# Side-chain changes in a minibinder for fruit protein pKIWI502

Our target is the FAD-binding FR-type domain of fruit protein pKIWI502, from Actinidia deliciosa.

Target sequence: YIWTPVPISRVLPAAAESLFKVIVDLSRSPDLVYNFVSPGQYVQIRIPEAIVNPPPRPAYFYIASPPSLVKKNLEFEFLIRSVPGTTSEVLCSLKEGDVVDLTQIIGRGFDI

Starting minibinder: MEYIFEDMKLKTKKGIIESILAPKLKDDDNPYYHLFDKKTGKLLQAYEKKDGKLVPNLLFPTNQ

Computed backbone of the complex, before any changes:
């Protein structure tokens, strides 16, 4: 895997318990935008040691925003449940400007 | 390791939305299954599996 640092744009509570919309800024990461071509593609996210040491293991996340919106806004949206002791918990606690690492786009997603 | 996506129809007040249910990812502790709009790729709903049945456990985000 190739890890790309990207900043958190915002973290918003969703209506359900322990559920958050986590948004990352891709304005400086055009390869991630370009390679996200199918809904249902996903990435791994890794928390850098600067935030938590030792960091939890990297975890897989679907990209919840569609490719057309991602090309327009240059952001990925993730829908994440905060689960104690996981990368998800840390992601849900972050703020604008915190930096996390994403892999390249993974999976085929779905088409037609 | 190919993930299998399942076609679903979501009935709404405005009609039927052709949808796709994404499988759980490997090493995912999240109990949710993501339902995507098949035409736009927009996330429509998340489900939790309880007693072999899918139960809606996502309210759409309140930011509009």
């Amino acid at each position: 895997y190739i890890w790309t640092p990207v900043p958190i744009s915002r973290v918003l509570p969703a209506a359900a318990e322990s559920l958050f919309k986590v948004i990352v800024d891709l304005s400086r990461s055009p390869d991630l935008v370009y390679n996200f071509v199918s809904p249902g593609q996903y990435v791994q996210i890794r928390i850098p040691e600067a935030i938590v040491n030792p960091p939890p293991r990297p975890a897989y996340f679907y990209i919840a925003s569609p490719p057309s919106l991602v090309k327009k806004n240059l952001e990925f949206e993730f829908l994440i449940r905060s689960v104690p002791g996981t990368t998800s918990e840390v992601l849900c606690s972050l703020k604008e400007g915190d930096v996390v690492d994403l892999t390249q786009i993974i999976g085929r997603g779905f088409d037609i | 390791m190919e993930y299998i996506f399942e076609d679903m129809k979501l009935k709404t007040k405005k009609g039927i939305i052709e949808s796709i249910l994404a499988p759980k990812l490997k090493d995912d502790d999240n109990p949710y299954y993501h339902l995507f709009d098949k035409k736009t790729g927009k996330l429509l709903q998340a489900y939790e599996k309880k007693d072999g049945k899918l139960v809606p456990n996502l309210l759409f985000p309140t930011n509009q």

Every structure and every shift in binding I describe is a prediction, not a measurement.

## F36→P

We compare each mutant with the reference, the best design so far, which for now is the starting one. Binder F36, on strand 3, rests against target Y62 and F110. The predicted binding call for F36→P is a large loss.

No reliable bound arrangement emerges. Proline removes both the aromatic ring and a backbone NH, so it probably costs us the contact and strains the strand.

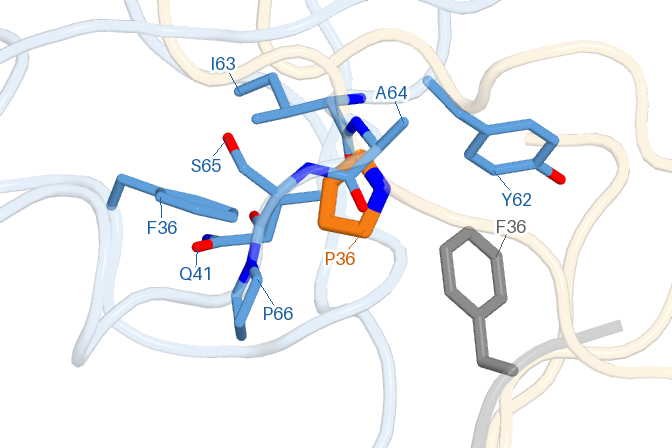
F36→P is laid onto the earlier design's pose, with the old side chain gray, the new one orange and target residues, including Y62, I63 and A64, blue. Dashes in these pictures mark polar contacts in a single prediction; the text follows the consensus of the predictions, so the two can differ.

## I20→E/K26→H/L43→V

Binder I20, on strand 2, lies against target F110. In the binder's loops, K26 grazes target Y60, and L43 meets target A64 and L79. In simulations of the complex, this mutant binds far less favorably than the reference.

It cannot be placed with confidence. Putting a charge against the target's F110 ring is a plausible culprit, but we can't separate the three changes.

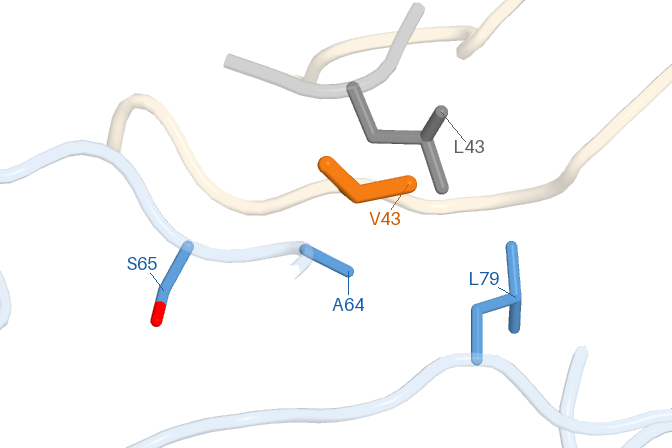
Here is L43→V beside target A64, S65 and L79.

## N30→W/Y32→F/K38→A

Now take three binder loop positions. Y32 leans on target L19 and R81, while N30 and K38 just brush target R81 and F110, respectively. The mutant behaves as a severely compromised binder in the prediction.

We get no dependable complex. The bulky tryptophan, the missing hydroxyl or the missing charge could each contribute.

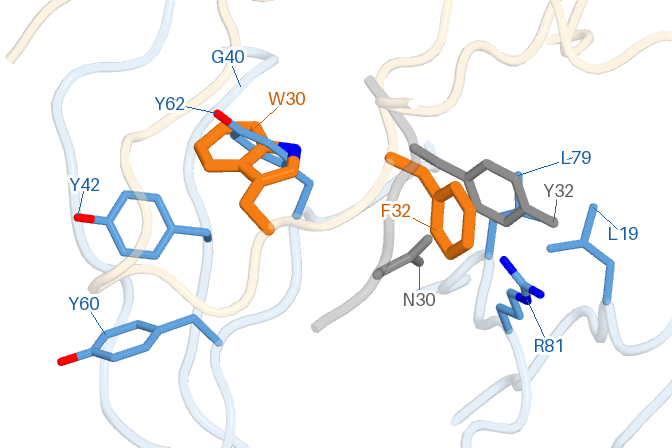
N30→W and Y32→F are overlaid on the earlier design's pose, with target residues including L19, L79 and R81.

## F5→Y

The binder's loop residue F5 nestles against target G40, G109 and F110, and tyrosine adds only a hydroxyl. So here's the deal with F5→Y: it is predicted to bind much worse.

Its position on the target becomes uncertain. Glycines let a ring come very close to the backbone, so there may be no room for an extra polar group.

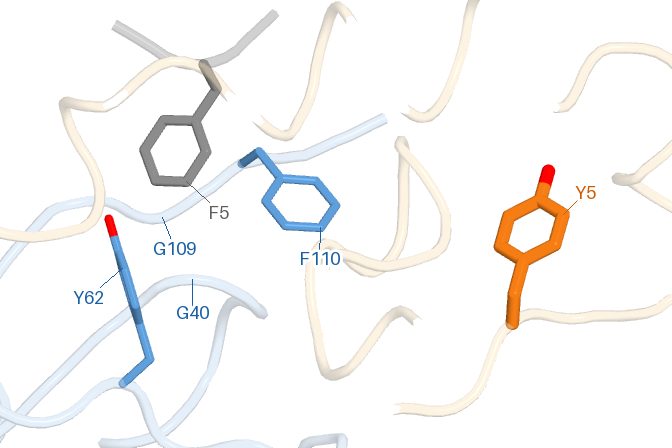
F5→Y is superimposed on the earlier design's pose, near target G40, G109 and F110.

## L58→Y

Binder L58 sits in a loop and only skims target A16. The computed call for L58→Y is essentially no change, and we keep the reference.

The tyrosine skims target A15 instead. This position seems too peripheral for a larger side chain to matter.

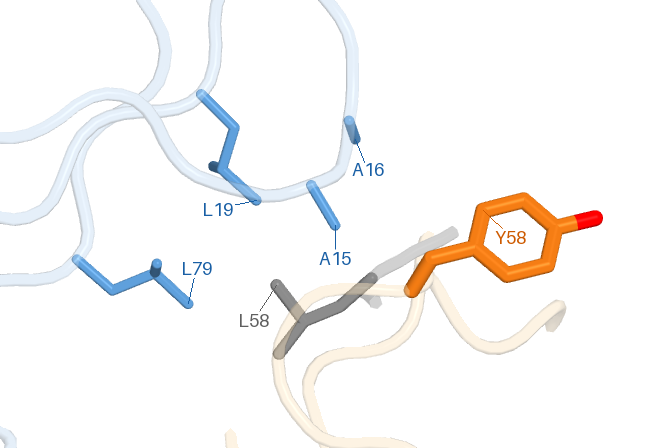
We see L58→Y with target A15, A16, L19 and L79.

## K38→L

Binder K38 makes only glancing contact with target F110, and here it becomes hydrophobic. In the modelled complex, K38→L binds less favorably than the reference.

There is no trustworthy pose to inspect, and the lysine's faint contact doesn't explain the loss.

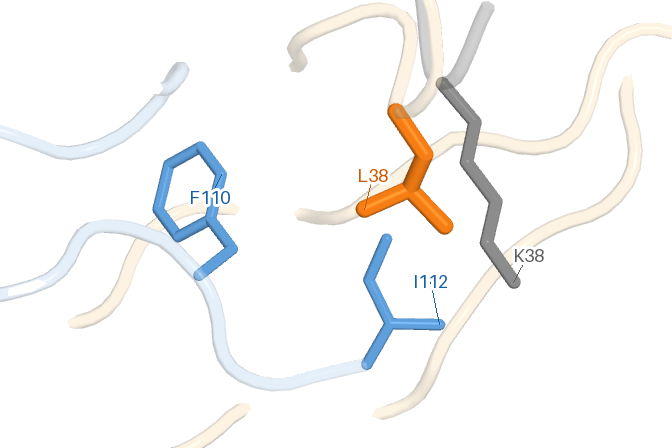
K38→L appears alongside target F110 and I112.

## F36→R

Back to binder F36 and its contacts with target Y62 and F110, this time with arginine. The mutant is predicted to behave as a badly compromised binder.

It finds no convincing placement. Arginine is comfortable in strands, yet it fails as proline does, which suggests that the hydrophobic ring itself matters.

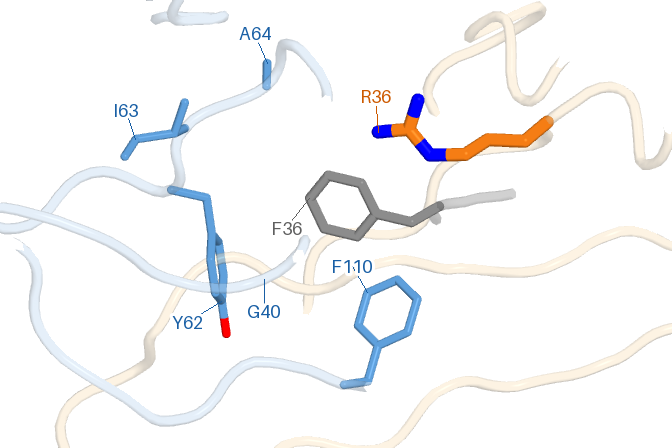
F36→R is set onto the earlier design's pose, among target residues including G40, Y62 and F110.

## L25→Y

From a binder loop, L25 reaches into an aromatic cluster, target Y42, Y60, F61 and Y62. Here's the deal with L25→Y: its computed binding is far worse.

The bound geometry is unresolved. My inference is that leucine fits among those rings in a way that a longer, flat tyrosine cannot.

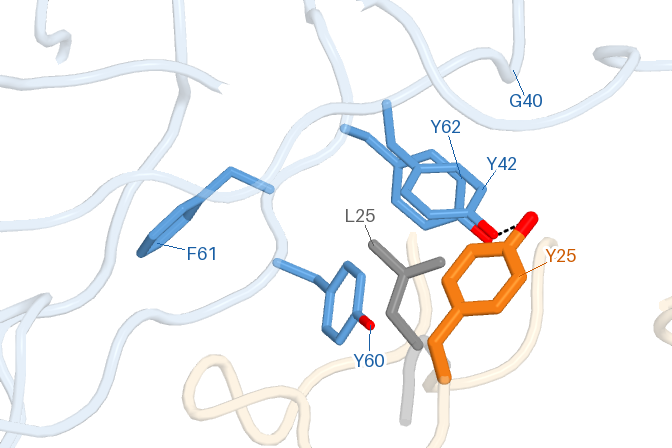
This view shows L25→Y with target Y42, Y60, F61 and Y62.

## Y32→L

Binder Y32, which lies against target L19 and R81, now changes alone. The predicted call for Y32→L is a large gain, and this mutant becomes the reference.

Leucine keeps both partners and adds target L79 and I80. Nearby, binder K26 settles against target Y60, binder N30 meets target F61, and binder D29 makes a backbone hydrogen bond to target S88, although binder L43 leaves target A64. The smaller side chain probably lets the whole loop seat more closely.

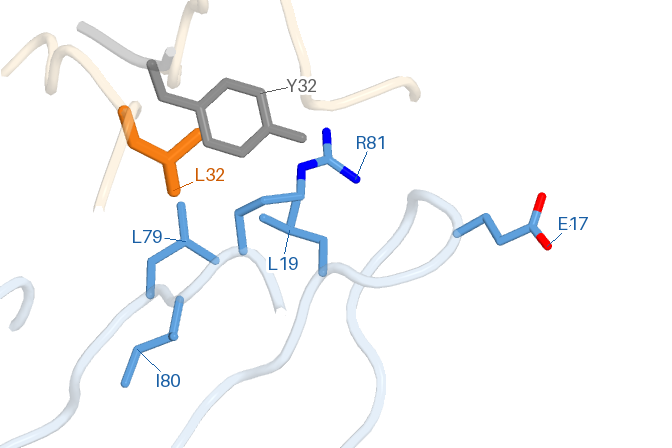
Y32→L is shown with target L19, L79, I80 and R81.

## K38→L again

In this reference, binder K38 lightly touches target F110, D111 and I112. Simulated with the target, K38→L binds far less favorably than the reference.

Leucine holds no lasting contact. Binder F5 loses target G40 and F110, and binder F36 also loses G40. That is despite binder A22 reaching target F110 and binder N30 hydrogen bonding to the target backbone at L79 and R81. Perhaps the lysine's charge, near the target's acidic D111, helps position this edge.

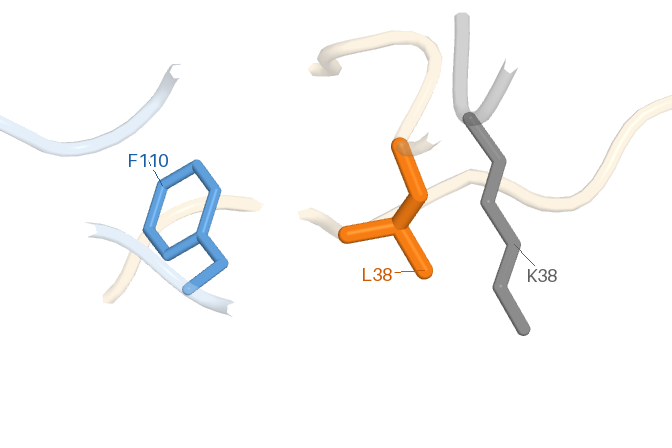
Here K38→L is drawn with target F110.

## K38→Q

What about glutamine, polar but neutral, in place of that same lysine beside target F110, D111 and I112? K38→Q behaves as a compromised binder in the model.

Glutamine does pack against target I112, but binder D29 loses its hydrogen bond to target S88, and binder F36 loses target G40. Every replacement at 38 removes the positive charge, which may be the common problem.

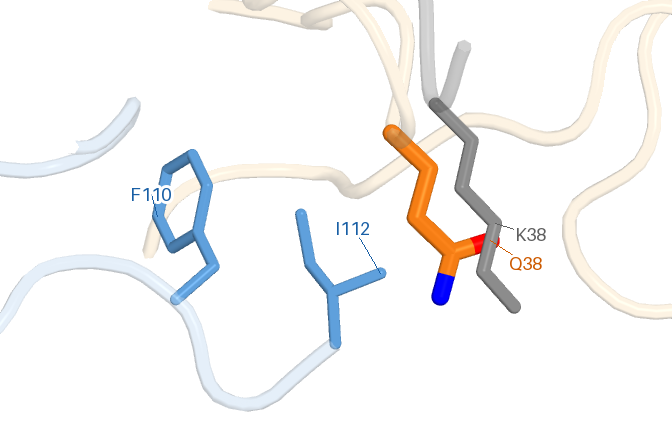
K38→Q is pictured next to target F110 and I112.

## K26→R/P31→I/L59→R

In the binder's loops, K26 contacts target Y60, P31 rests on target R81 and V83, and L59 grazes target A15. So here's the deal with this mutant: we expect much worse binding.

Neither arginine finds a steady partner, and isoleucine keeps only target R81. Binder D29 and F36 again let go of target S88 and G40, respectively. Losing proline may loosen the loop, though that change isn't isolated.

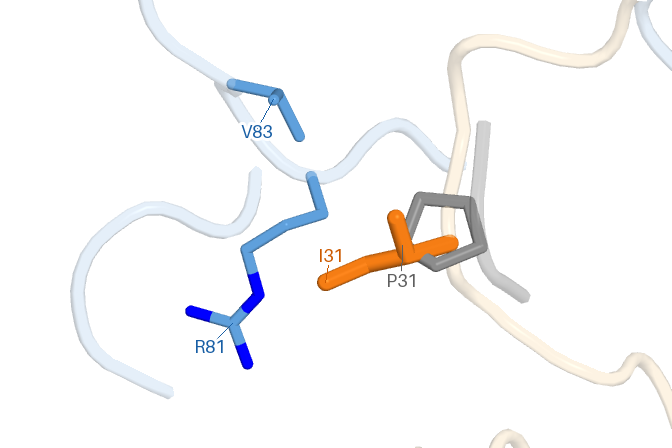
We look at P31→I with target R81 and V83.

## E48→K

Binder E48, on strand 4, forms a salt bridge with target R81, and this change reverses its charge. The computed binding call for E48→K is a gain, so the reference now carries Y32→L/E48→K.

Lysine hardly touches target R81, while binder N30 gains a backbone hydrogen bond to that arginine. Binder D27 loses target Y60, and binder D29 loses target T86 and S88. The loop appears to shift, but these contacts don't readily explain the improvement.

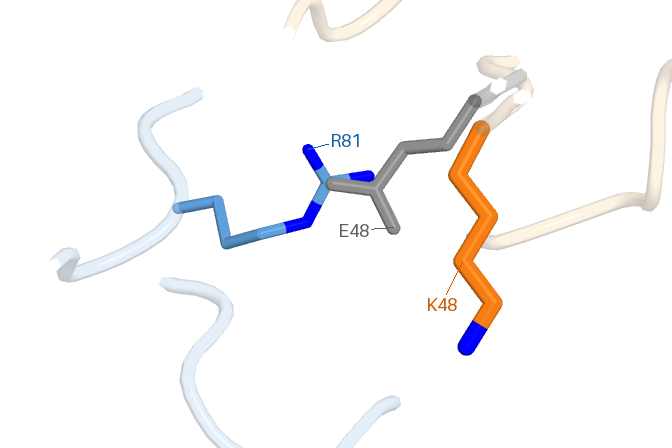
E48→K is displayed with target R81.

## P23→L/L25→I/L43→F

Binder P23 makes a backbone hydrogen bond to target Y62, binder L25 occupies the aromatic cluster, and binder L43 touches target L79. In simulations, this triple loop mutant binds far less favorably than the reference.

No credible docking remains. Freeing the backbone at 23, moving the branch point at 25 or adding bulk at 43 could each spoil the fit.

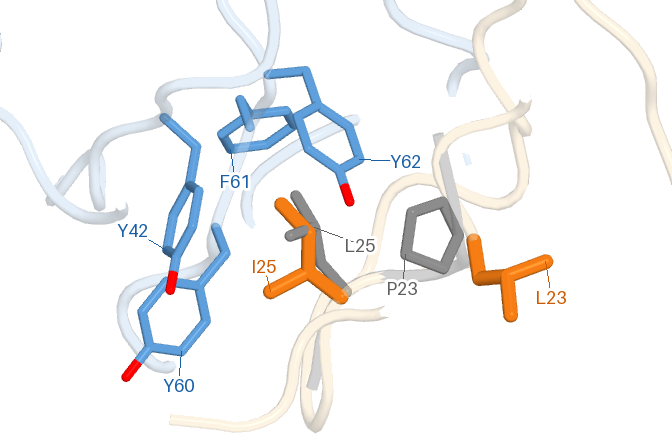
P23→L and L25→I appear with target Y42, Y60, F61 and Y62.

## D28→S

Binder D28 is a loop residue with no consistent target contact. D28→S is predicted to behave as a weaker binder.

Yet serine hydrogen bonds to the backbone of target Y60, binder D27 regains that tyrosine, and binder D29 meets target A59 and T86. In exchange, binder K26 loses target Y60, and binder N30 loses its backbone bond to target R81. A new hydrogen bond apparently need not pay for the rearrangement around it.

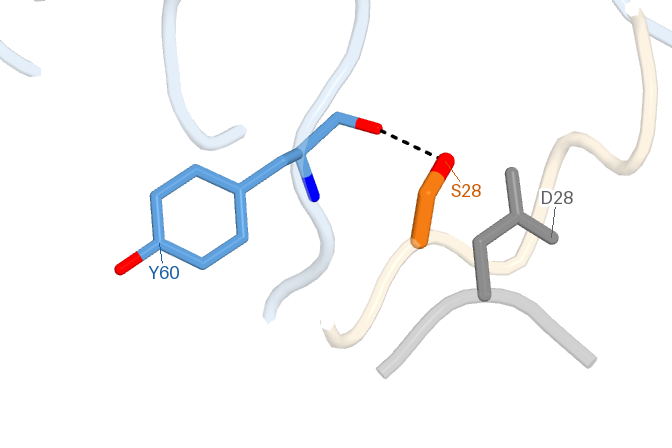
Here is D28→S beside target Y60.

## Y3→N/I20→V/L25→D

Binder Y3, in a loop, lies on target Y42, binder I20 on target F110, and binder L25 among the four clustered rings. The deal with this mutant is that its predicted binding is far worse.

Valine keeps target F110, but asparagine disengages and aspartate retains only target Y60. Binder D29 gains contacts while its neighbors K26 and N30 lose some. I suspect the cost of burying a charge among aromatics, though the other changes may share the blame.

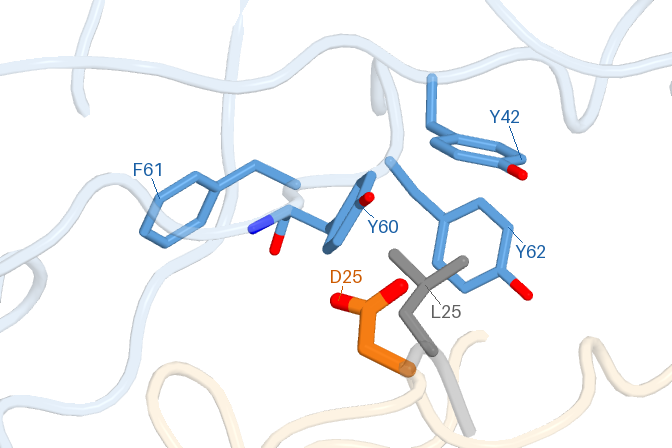
L25→D is shown among target Y42, Y60, F61 and Y62.

## Y3→P/K48→E/N57→I

Binder Y3 contacts target Y42, and binder K48 brushes target R81. The binder's loop residue N57 touches target L19 and hydrogen bonds to target R81. The predicted call for this mutant is a gain, and it becomes the reference, undoing E48→K.

Proline contacts target Y42 and Y62, glutamate restores the salt bridge, and isoleucine only skims target A16, L19 and R81. Binder M1 gains a backbone hydrogen bond to target Y42, and binder D29 meets target A59 and T86, while binder F5, K26 and N30 give up some contact. A better-seated N-terminus may help, but no single change can take the credit.

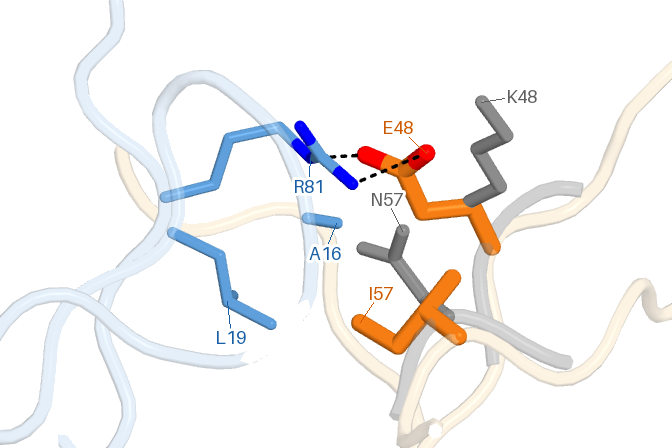
N57→I and K48→E are drawn with target A16, L19 and R81.

## D37→V

Binder D37, on strand 3, scarcely reaches target F110. In the simulated complex, D37→V binds about as favorably as the reference, so we don't carry it forward.

Valine's contact is just as faint, which probably explains the tie. Elsewhere, binder D29 trades a hydrogen bond to target T87 for a salt bridge with target R57, and binder L32 picks up target I80.

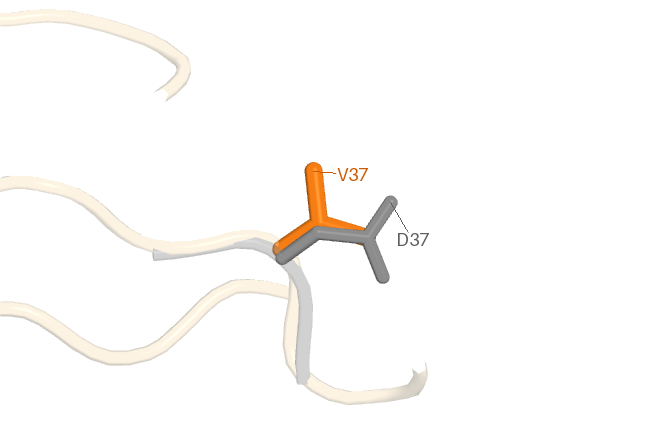
D37→V is shown alone, with no target residue close enough to draw.

## What this target wants from a binder

The best design overall carries Y3→P/Y32→L/N57→I. It is predicted to bind far better than the start, with a confidently modelled interface.

Its sequence: MEPIFEDMKLKTKKGIIESILAPKLKDDDNPLYHLFDKKTGKLLQAYEKKDGKLVPILLFPTNQ

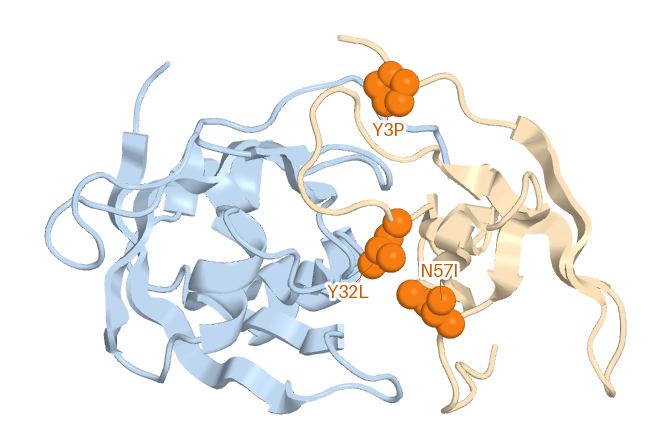
The whole final complex shows the target in pale blue and the binder in pale orange, with side chains that differ from the start as orange spheres.

The predictions favor closely fitting hydrophobic side chains on the target's aromatic surface. That means binder L25 among target Y42, Y60, F61 and Y62, binder F36 and I20 on target F110, and binder F5 against target G40 and G109. They also favor keeping binder P23, with its backbone bond to target Y62, though our evidence for I20 and P23 comes only from combined changes.

Near target L79, they prefer leucine to tyrosine at binder position 32, our clearest single gain. They favor lysine at binder 38 despite its sparse contacts. Binder P3, E48 and I57 are supported as a set, and since lysine at 48 also brings a predicted gain, the salt bridge to target R81 looks optional. The changes at binder 37 and 58 make little difference.

What they tell us to avoid in the binder is tyrosine at 5 or 25, proline or arginine at 36, serine at 28, a neutral residue at 38, and probably any charge pushed against the target's aromatic rings.